Fitting a nanobody to a DUF2019 domain

This site on the DUF2019 domain-containing protein from Hyphomicrobiales posed a problem of mixed chemistry. Its helices and an adjoining loop placed nonpolar side chains beside amides, charges and exposed backbone, so a binder had to cover greasy surface without stranding polar groups. All structures and outcomes here were computed, with effects on binding judged from modelled interfaces rather than measured.

Target sequence: MTKRTRYQDAATSELVALFETITTEQCDASWCWQASRYNRLFGQMVAICDELKSRAGDQRLALLPLLQSENVQVRLMAAIQLLALAPDQARSALESVVASGYMPQVADARGMLRALDEGTYVSQ

Starting nanobody: EVQLVESGGGLVQPGGSLRLSCAASGRTSSIANMAWFRQAPGQEREFVAGISLSFGVILYADSVRGRFTNSRDNSKNTLYLQMNSLRAEDTAVYYCAAHNIHFFSSLVRVEKYDYWGQGTLVTVSS

A model of the two together, with the target as the first chain:
């Protein structure tokens, strides 16, 4: 209830800033073995993306600059959200996450790239 | 808590088909991964096919790729495994499993799954 109400009234630019903050915190949680914190932050990220998706023109496109983020988790999560909208750019970002060497993120990005190559990605 | 109930197992000839269903109930909104595992007599439980709800992807074990199709109903509480071109080596008890960890790499790791169905027997025999 309260989380959905908060996001509904925010501007797209504010939601993008929140996405970046939340996924930056996910990165820290993943590196510190804080699974409960990671999962809670993941739920918040999904709620933001659902709101962006519901806006005219699918405003997840506003996440495009985050494909160049210095933070590997920010790039990973933005790439996943952009796969249906900007597939070539999202794939390039996933490849950059693999090259980074950060193992939780590397494993996730490799799994996504394999799914794309095998045609088993279910569009969001 | 999450409850998983499998159905659809049975006896089938080589080359035949079966469709397994896994109905999920309870606190299903927290589920990150759902998967099918199988266990033949004297073998360890092995990953067959899974869905990462977090990442929107489906993954298959190499032994079943091209023959099995994993899918989820848009109502989102039922996981299906369509098994085609069945072989004798597919004979096993098939288990549906779920867990709440949003890492893609956890999709195939049996030890990460907290919720399990009771299993459904698939026998492929001439």
């Amino acid at each position: 209830m309260t989380k959905r109400t908060r996001y509904q009234d925010a501007a797209t630019s504010e939601l993008v800033a929140l996405f970046e903050t939340i996924t930056t915190e996910q990165c820290d949680a993943s590196w510190c073995w804080q699974a409960s914190r990671y999962n809670r932050l993941f739920g918040q990220m999904v709620a933001i993306c659902d709101e962006l998706k519901s806006r005219a023109g699918d405003q997840r496109l506003a996440l495009l600059p985050l494909l160049q983020s210095e933070n590997v988790q920010v790039r990973l999560m933005a790439a996943i959200q952009l796969l249906a909208l900007a597939p070539d750019q999202a794939r390039s970002a996933l490849e950059s996450v693999v090259a980074s060497g950060y193992m939780p993120q590397v494993a996730d990005a490799r799994g996504m790239l394999r799914a794309l190559d095998e045609g088993t990605y279910v569009s969001q | 808590e999450v409850q998983l109930v499998e159905s659809g197992g049975g006896l089938v000839q080589p080359g035949g088909s079966l469709r397994l269903s896994c109905a999920a109930s309870g606190r299903t909104s927290s589920i990150a991964n759902m998967a099918w595992f199988r266990q033949a007599p004297g073998q360890e439980r092995e990953f067959v096919a899974g869905i990462s709800l977090s990442f929107g992807v489906i993954l298959y074990a190499d032994s079943v790729r091209g023959r099995f199709t994993n899918s989820r109903d848009n109502s989102k509480n039922t996981l299906y495994l369509q098994m085609n071109s069945l072989r004798a080596e597919d004979t096993a008890v098939y288990y549906c499993a779920a867990h709440n960890i949003h890492f893609f790499s956890s999709l195939v790791r049996v030890e990460k799954y907290d919720y399990w169905g009771q299993g459904t027997l698939v026998t492929v025999s001439s």

Residues were numbered sequentially along each chain, not by an antibody scheme. Each step made substitutions in the reference, the best nanobody so far.

1. The first step combined G56Y in CDR2 with H102N in CDR3. G56 had formed a backbone hydrogen bond with target V122, and H102 had rested against target Y38, N39 and F42. Predicted binding was stronger, and the variant became the reference. Y56 kept the backbone bond, met target I80, Y121 and Q124, and hydrogen-bonded to target Q81, while N102 gained hydrogen bonds to target N39. Both plausibly suited a surface of mixed polarity, though their contributions were not separated.

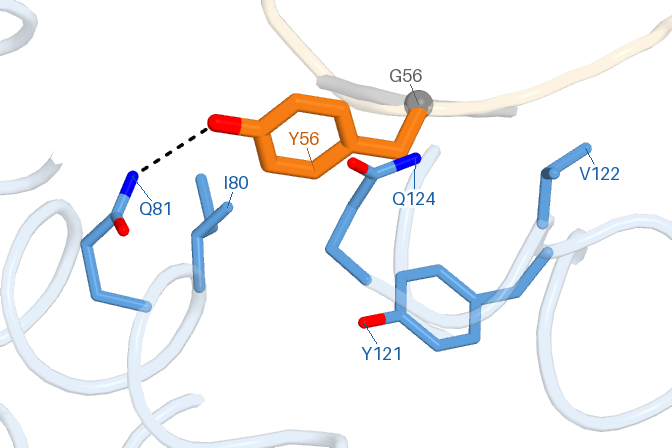
G56Y beside target I80, Q81, Y121, V122 and Q124, with the old side chain gray, the new one orange and target residues blue. Only one of the repeated predictions is pictured each time, with dashes for its possible hydrogen bonds; the text counts only contacts that most of the models share.

2. Next came I58F and I101L. I58 had hydrogen-bonded through its backbone to target T120 and leaned on target V122, whereas I101 had only grazed target N39. The pair was predicted to disfavor complex formation and was dropped. F58 repeated the isoleucine's contacts and L101 reached target A35, which did not explain the loss.

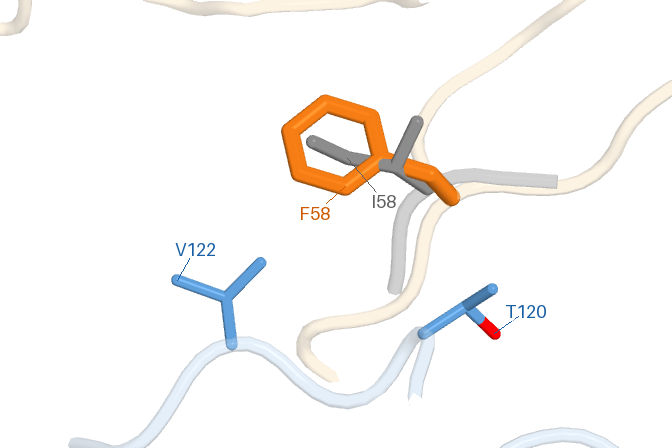
I58F beside target T120 and V122.

3. L53W, at a CDR2 position with no lasting target contact, was tried together with I58F and I101L. This nanobody was expected to bind far worse, and the reference stood. It could not be placed reliably on the target. Only L53W distinguished it from step 2, suggesting that the bulky indole disturbed CDR2 in this background.

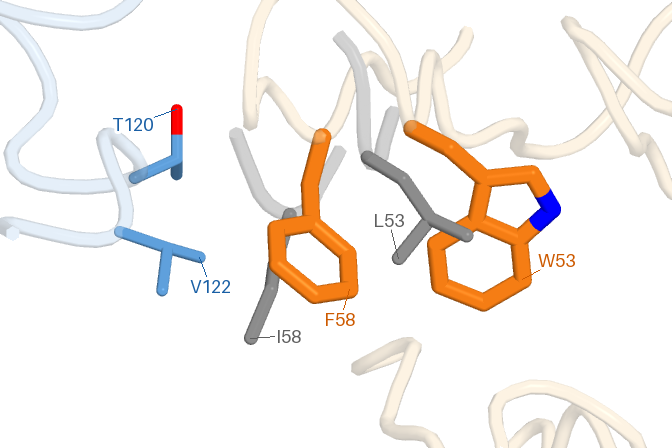
I58F and L53W with target T120 and V122.

4. I58F and I101L were then combined with E111D, at a CDR3 position that had not steadily engaged the target. The set made for a worse predicted binder and was discarded. D111 found no partner, F58 kept the existing contacts, and L101 merely brushed target N39. Shortening the acid evidently did not rescue the pair.

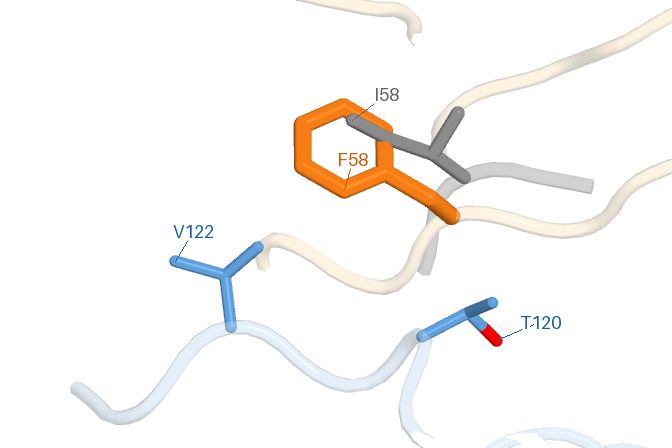
I58F next to target T120 and V122.

5. S54D, F55L and I58V all altered CDR2. S54 had touched target F42, F55 had nestled among target M77, I80, D108 and M112, and I58 had lain along the target loop. In the model, these substitutions greatly loosened binding and were not kept. No dependable complex emerged. A charge beside target F42 or the smaller nonpolar side chains could have been responsible.

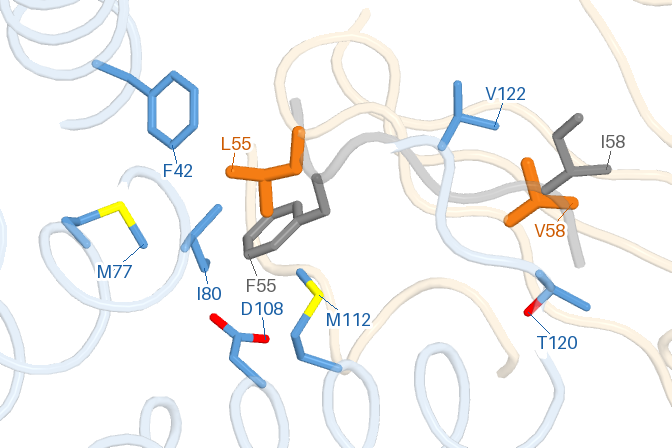
F55L and I58V with target F42, M77, I80, D108, M112, T120 and V122.

6. S54A and N100Y replaced the serine beside target F42 and an asparagine that had made a backbone hydrogen bond to target N39. The pair was a large predicted setback, so the reference remained. The binding geometry was uncertain, and the lost hydroxyl and the added bulk were both possible causes.

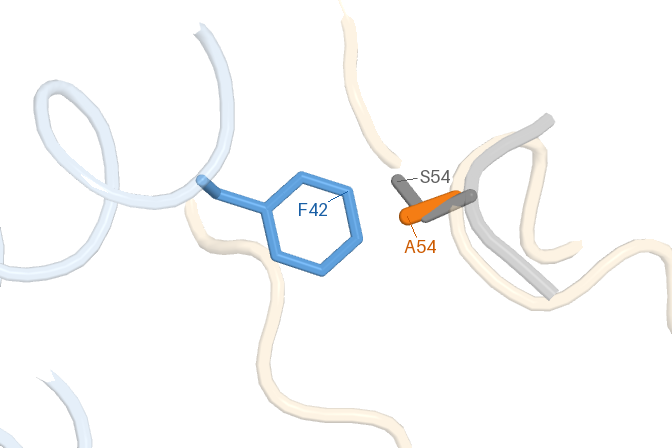
S54A beside target F42.

7. I58F, next to target T120 and V122, was joined by H99N and V108T, at CDR3 positions lacking persistent target contacts. Computed binding was far stronger, and this variant became the reference. F58 preserved the loop contacts, while N99 and T108 still had no steady partners. Binder Y60 regained contact with target T120, and binder N102 lost target Y38 and its backbone bond to target N39. These contacts did not explain the gain. Since I58F had also appeared in poorer variants, an indirect effect of the CDR3 substitutions on loop shape was plausible.

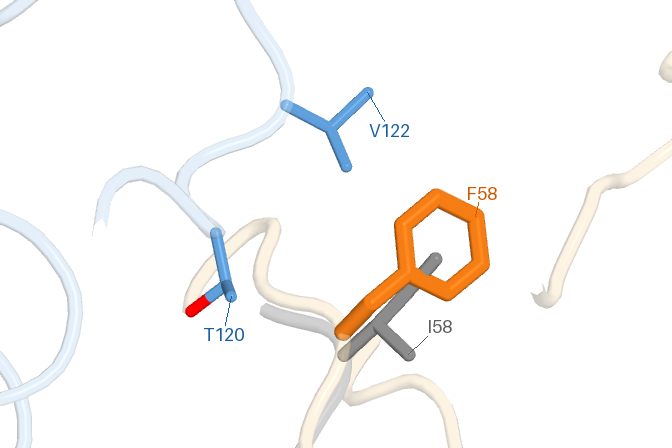
I58F with target T120 and V122.

8. F55W, F58I and N100D followed. F55 had contacted target I80, D108 and M112, F58 target T120 and V122, and N100 target N39. The combination was expected to disfavor complex formation and was set aside. W55 additionally reached target L76 and M77, I58 lost a hydrogen bond to target T120, and D100 kept its backbone bond. The wider reach of tryptophan apparently either did not help or was outweighed.

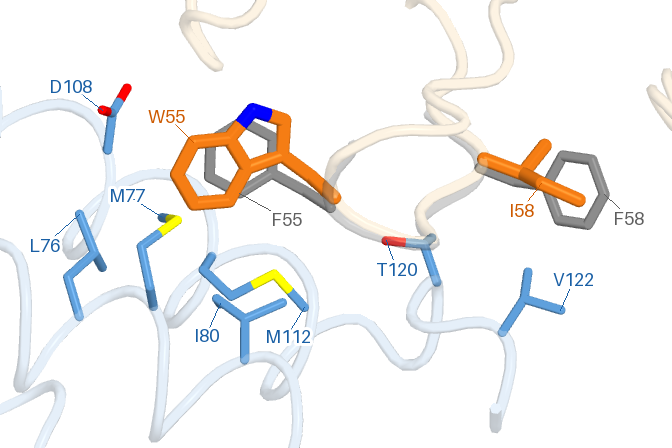
F55W and F58I with target L76, M77, I80, D108, M112, T120 and V122.

9. F55Q was combined with V57Y and F103H. Near the patch covered by F55, V57 had sat against target M112 and A115, while F103 had met target Y38 and P104. The nanobody was predicted to bind far worse and was not retained. Its placement was unresolved, but greater polarity at two aromatic positions, or crowding by Y57, might have spoiled the fit.

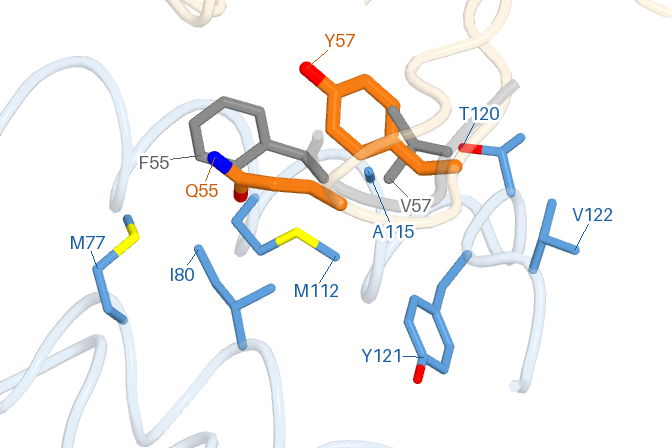
V57Y and F55Q laid onto the earlier design's pose, with target M77, I80, M112, A115, T120, Y121 and V122.

10. F55R, Y56F and L59S came next. F55 and Y56 had shared target I80, Y56 had hydrogen-bonded to target Q81, and L59 had skimmed target T120. They made for a much worse binder in the calculation and were rejected. No trustworthy arrangement was found. Possible costs included a charge on largely nonpolar surface and removal of the tyrosine hydroxyl.

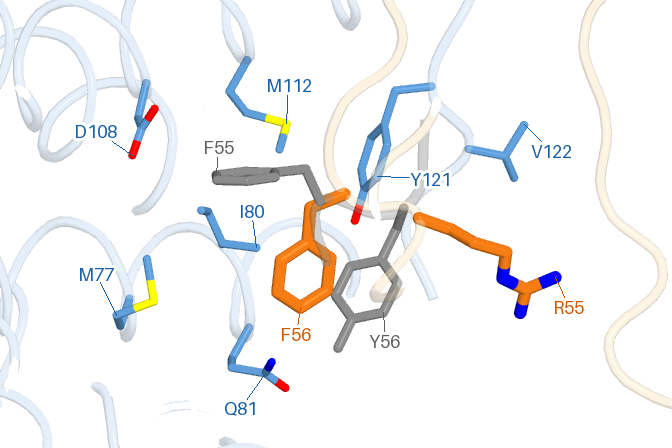
Y56F and F55R with target M77, I80, Q81, D108, M112, Y121 and V122.

11. F55N, V57L and F58K replaced two residues touching target M112 and one lying against target V122. Built into the reference, they sharply loosened modelled binding and were dropped. The nanobody shifted: N55 had no stable partner, L57 met target M112 and Y121, and both K58 and binder Y56 lost their backbone bonds to the target loop. The two phenyl rings may have helped hold CDR2 in register.

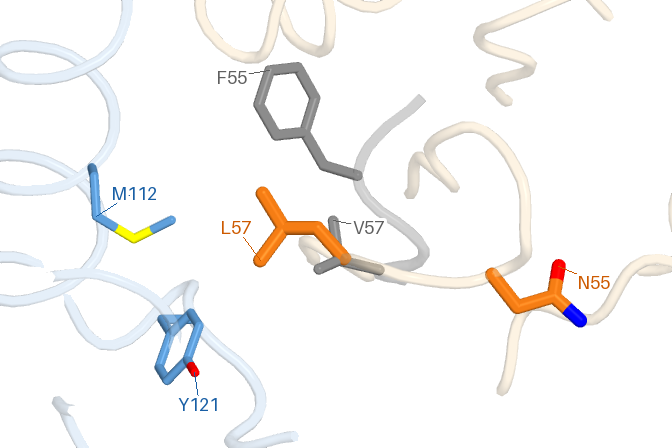
V57L and F55N with target M112 and Y121, the old binder laid onto the new pose.

12. F55E and Y56W changed both aromatic neighbors of target I80. The prediction was a large setback, leaving the reference unchanged. The nanobody moved, E55 made no lasting contact, and W56 settled against target F42, M45, V46, I80 and Q81. Binder F58 lost its backbone pairing with target T120. A carboxylate probably suited neither the nonpolar patch nor target D108, although W56 could also have driven the shift.

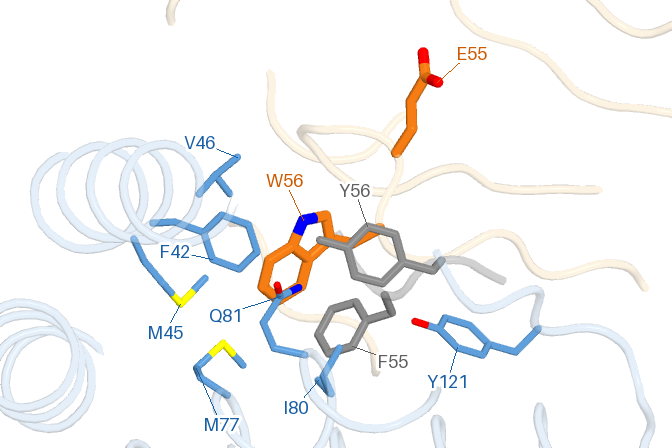
Y56W and F55E with target F42, M45, V46, M77, I80, Q81 and Y121.

13. F58G and F104V replaced rings that had covered target V122 and target D108, G111 and M112, respectively. Predicted binding was far weaker, and neither was kept. G58 lost target V122 and its backbone pairing with target T120, though another hydrogen bond there survived. V104 no longer reached target M112. Less buried surface and the flexibility of glycine were likely costs.

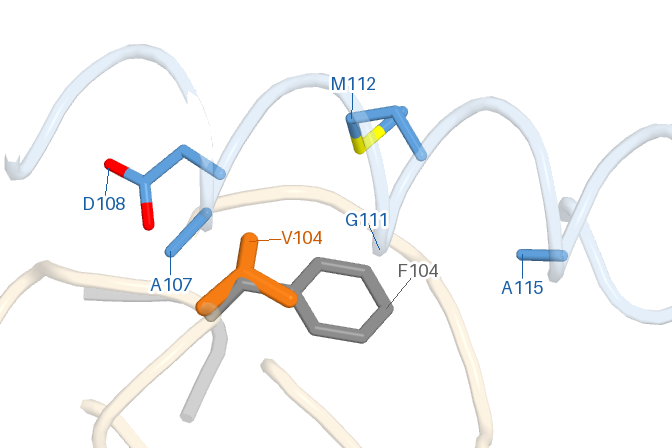
F104V with target A107, D108, G111, M112 and A115.

14. Y56G and F58I restored two starting residues. Y56 had engaged target I80, Q81, Y121 and V122, and F58 target T120 and V122. The reversions were computed to strongly disfavor complex formation and were discarded. I58 held the same contacts as F58, but G56 kept only its backbone bond to target V122. This pointed to the tyrosine side chain as valuable, without isolating it.

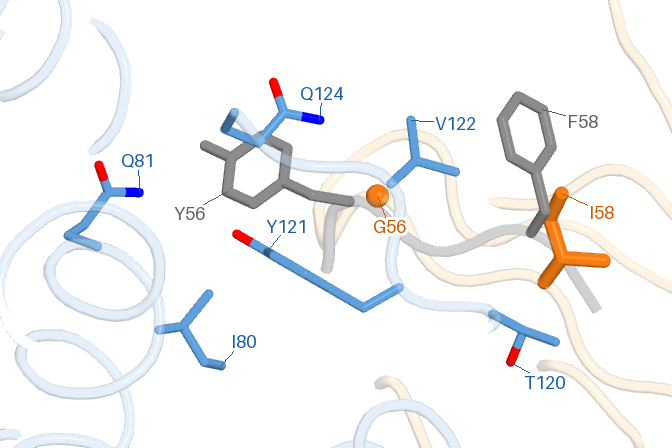
Y56G and F58I with target I80, Q81, T120, Y121, V122 and Q124.

15. F55H, V57Y and N102L changed two neighbors of target M112 and an asparagine that had bonded to target N39 and touched target F42. The nanobody was expected to bind far worse, and the reference stood. With no reliable complex to inspect, a more polar ring at 55, crowding at 57 and the missing amide at 102 all remained candidate causes.

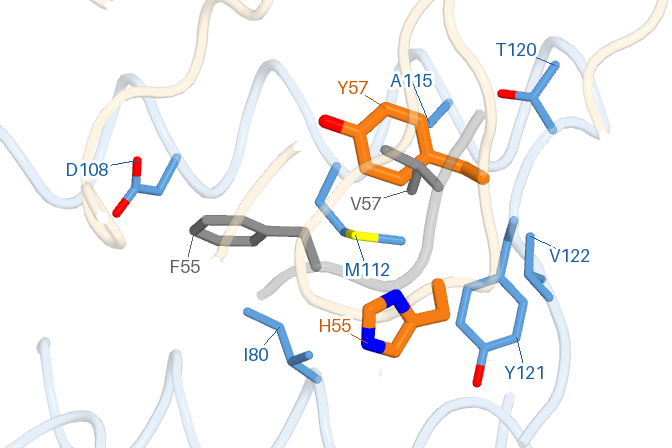
F55H and V57Y laid onto the earlier design's pose, with target I80, D108, M112, A115, T120, Y121 and V122.

The best design was that of step 7, carrying G56Y, I58F, H99N, H102N and V108T. Its interface was modelled with confidence, and it was predicted to bind far better than the starting nanobody.

Final sequence: EVQLVESGGGLVQPGGSLRLSCAASGRTSSIANMAWFRQAPGQEREFVAGISLSFYVFLYADSVRGRFTNSRDNSKNTLYLQMNSLRAEDTAVYYCAANNINFFSSLTRVEKYDYWGQGTLVTVSS

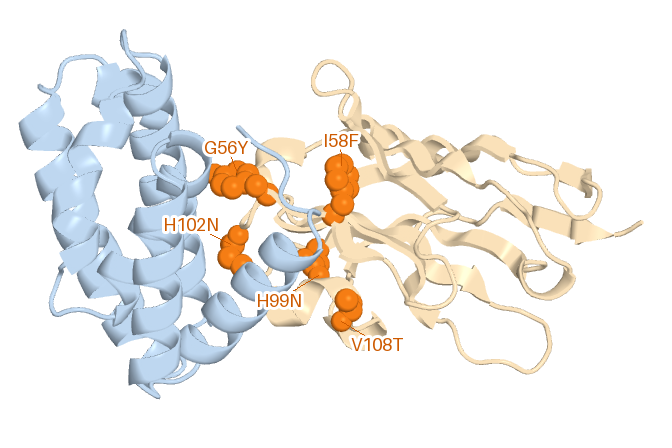
The whole final complex, with the target pale blue, the binder pale orange and side chains that differ from the start as orange spheres.

The predictions favored a CDR2 that paired its backbone with target T120 and V122 while covering the neighboring helices. In the binder, this meant phenylalanine at 55 against target I80 and M112, tyrosine at 56 with a hydroxyl for target Q81, and a compact valine at 57. Phenylalanine at 58 was favored in company with binder N99 and T108, whose separate roles remained unknown. In CDR3, the preferred design placed asparagines at 100 and 102 beside target N39, and phenylalanines at 103 and 104 against target Y38 and M112, respectively.

The predictions disfavored polar or charged residues at binder position 55, bulky rings at 53 and 57, and stripping the rings from 56, 58 and 104. Every variant that replaced binder F55 fared worse, even with leucine or tryptophan. Because substitutions always came in groups, these warnings applied more firmly to the combinations than to any single residue.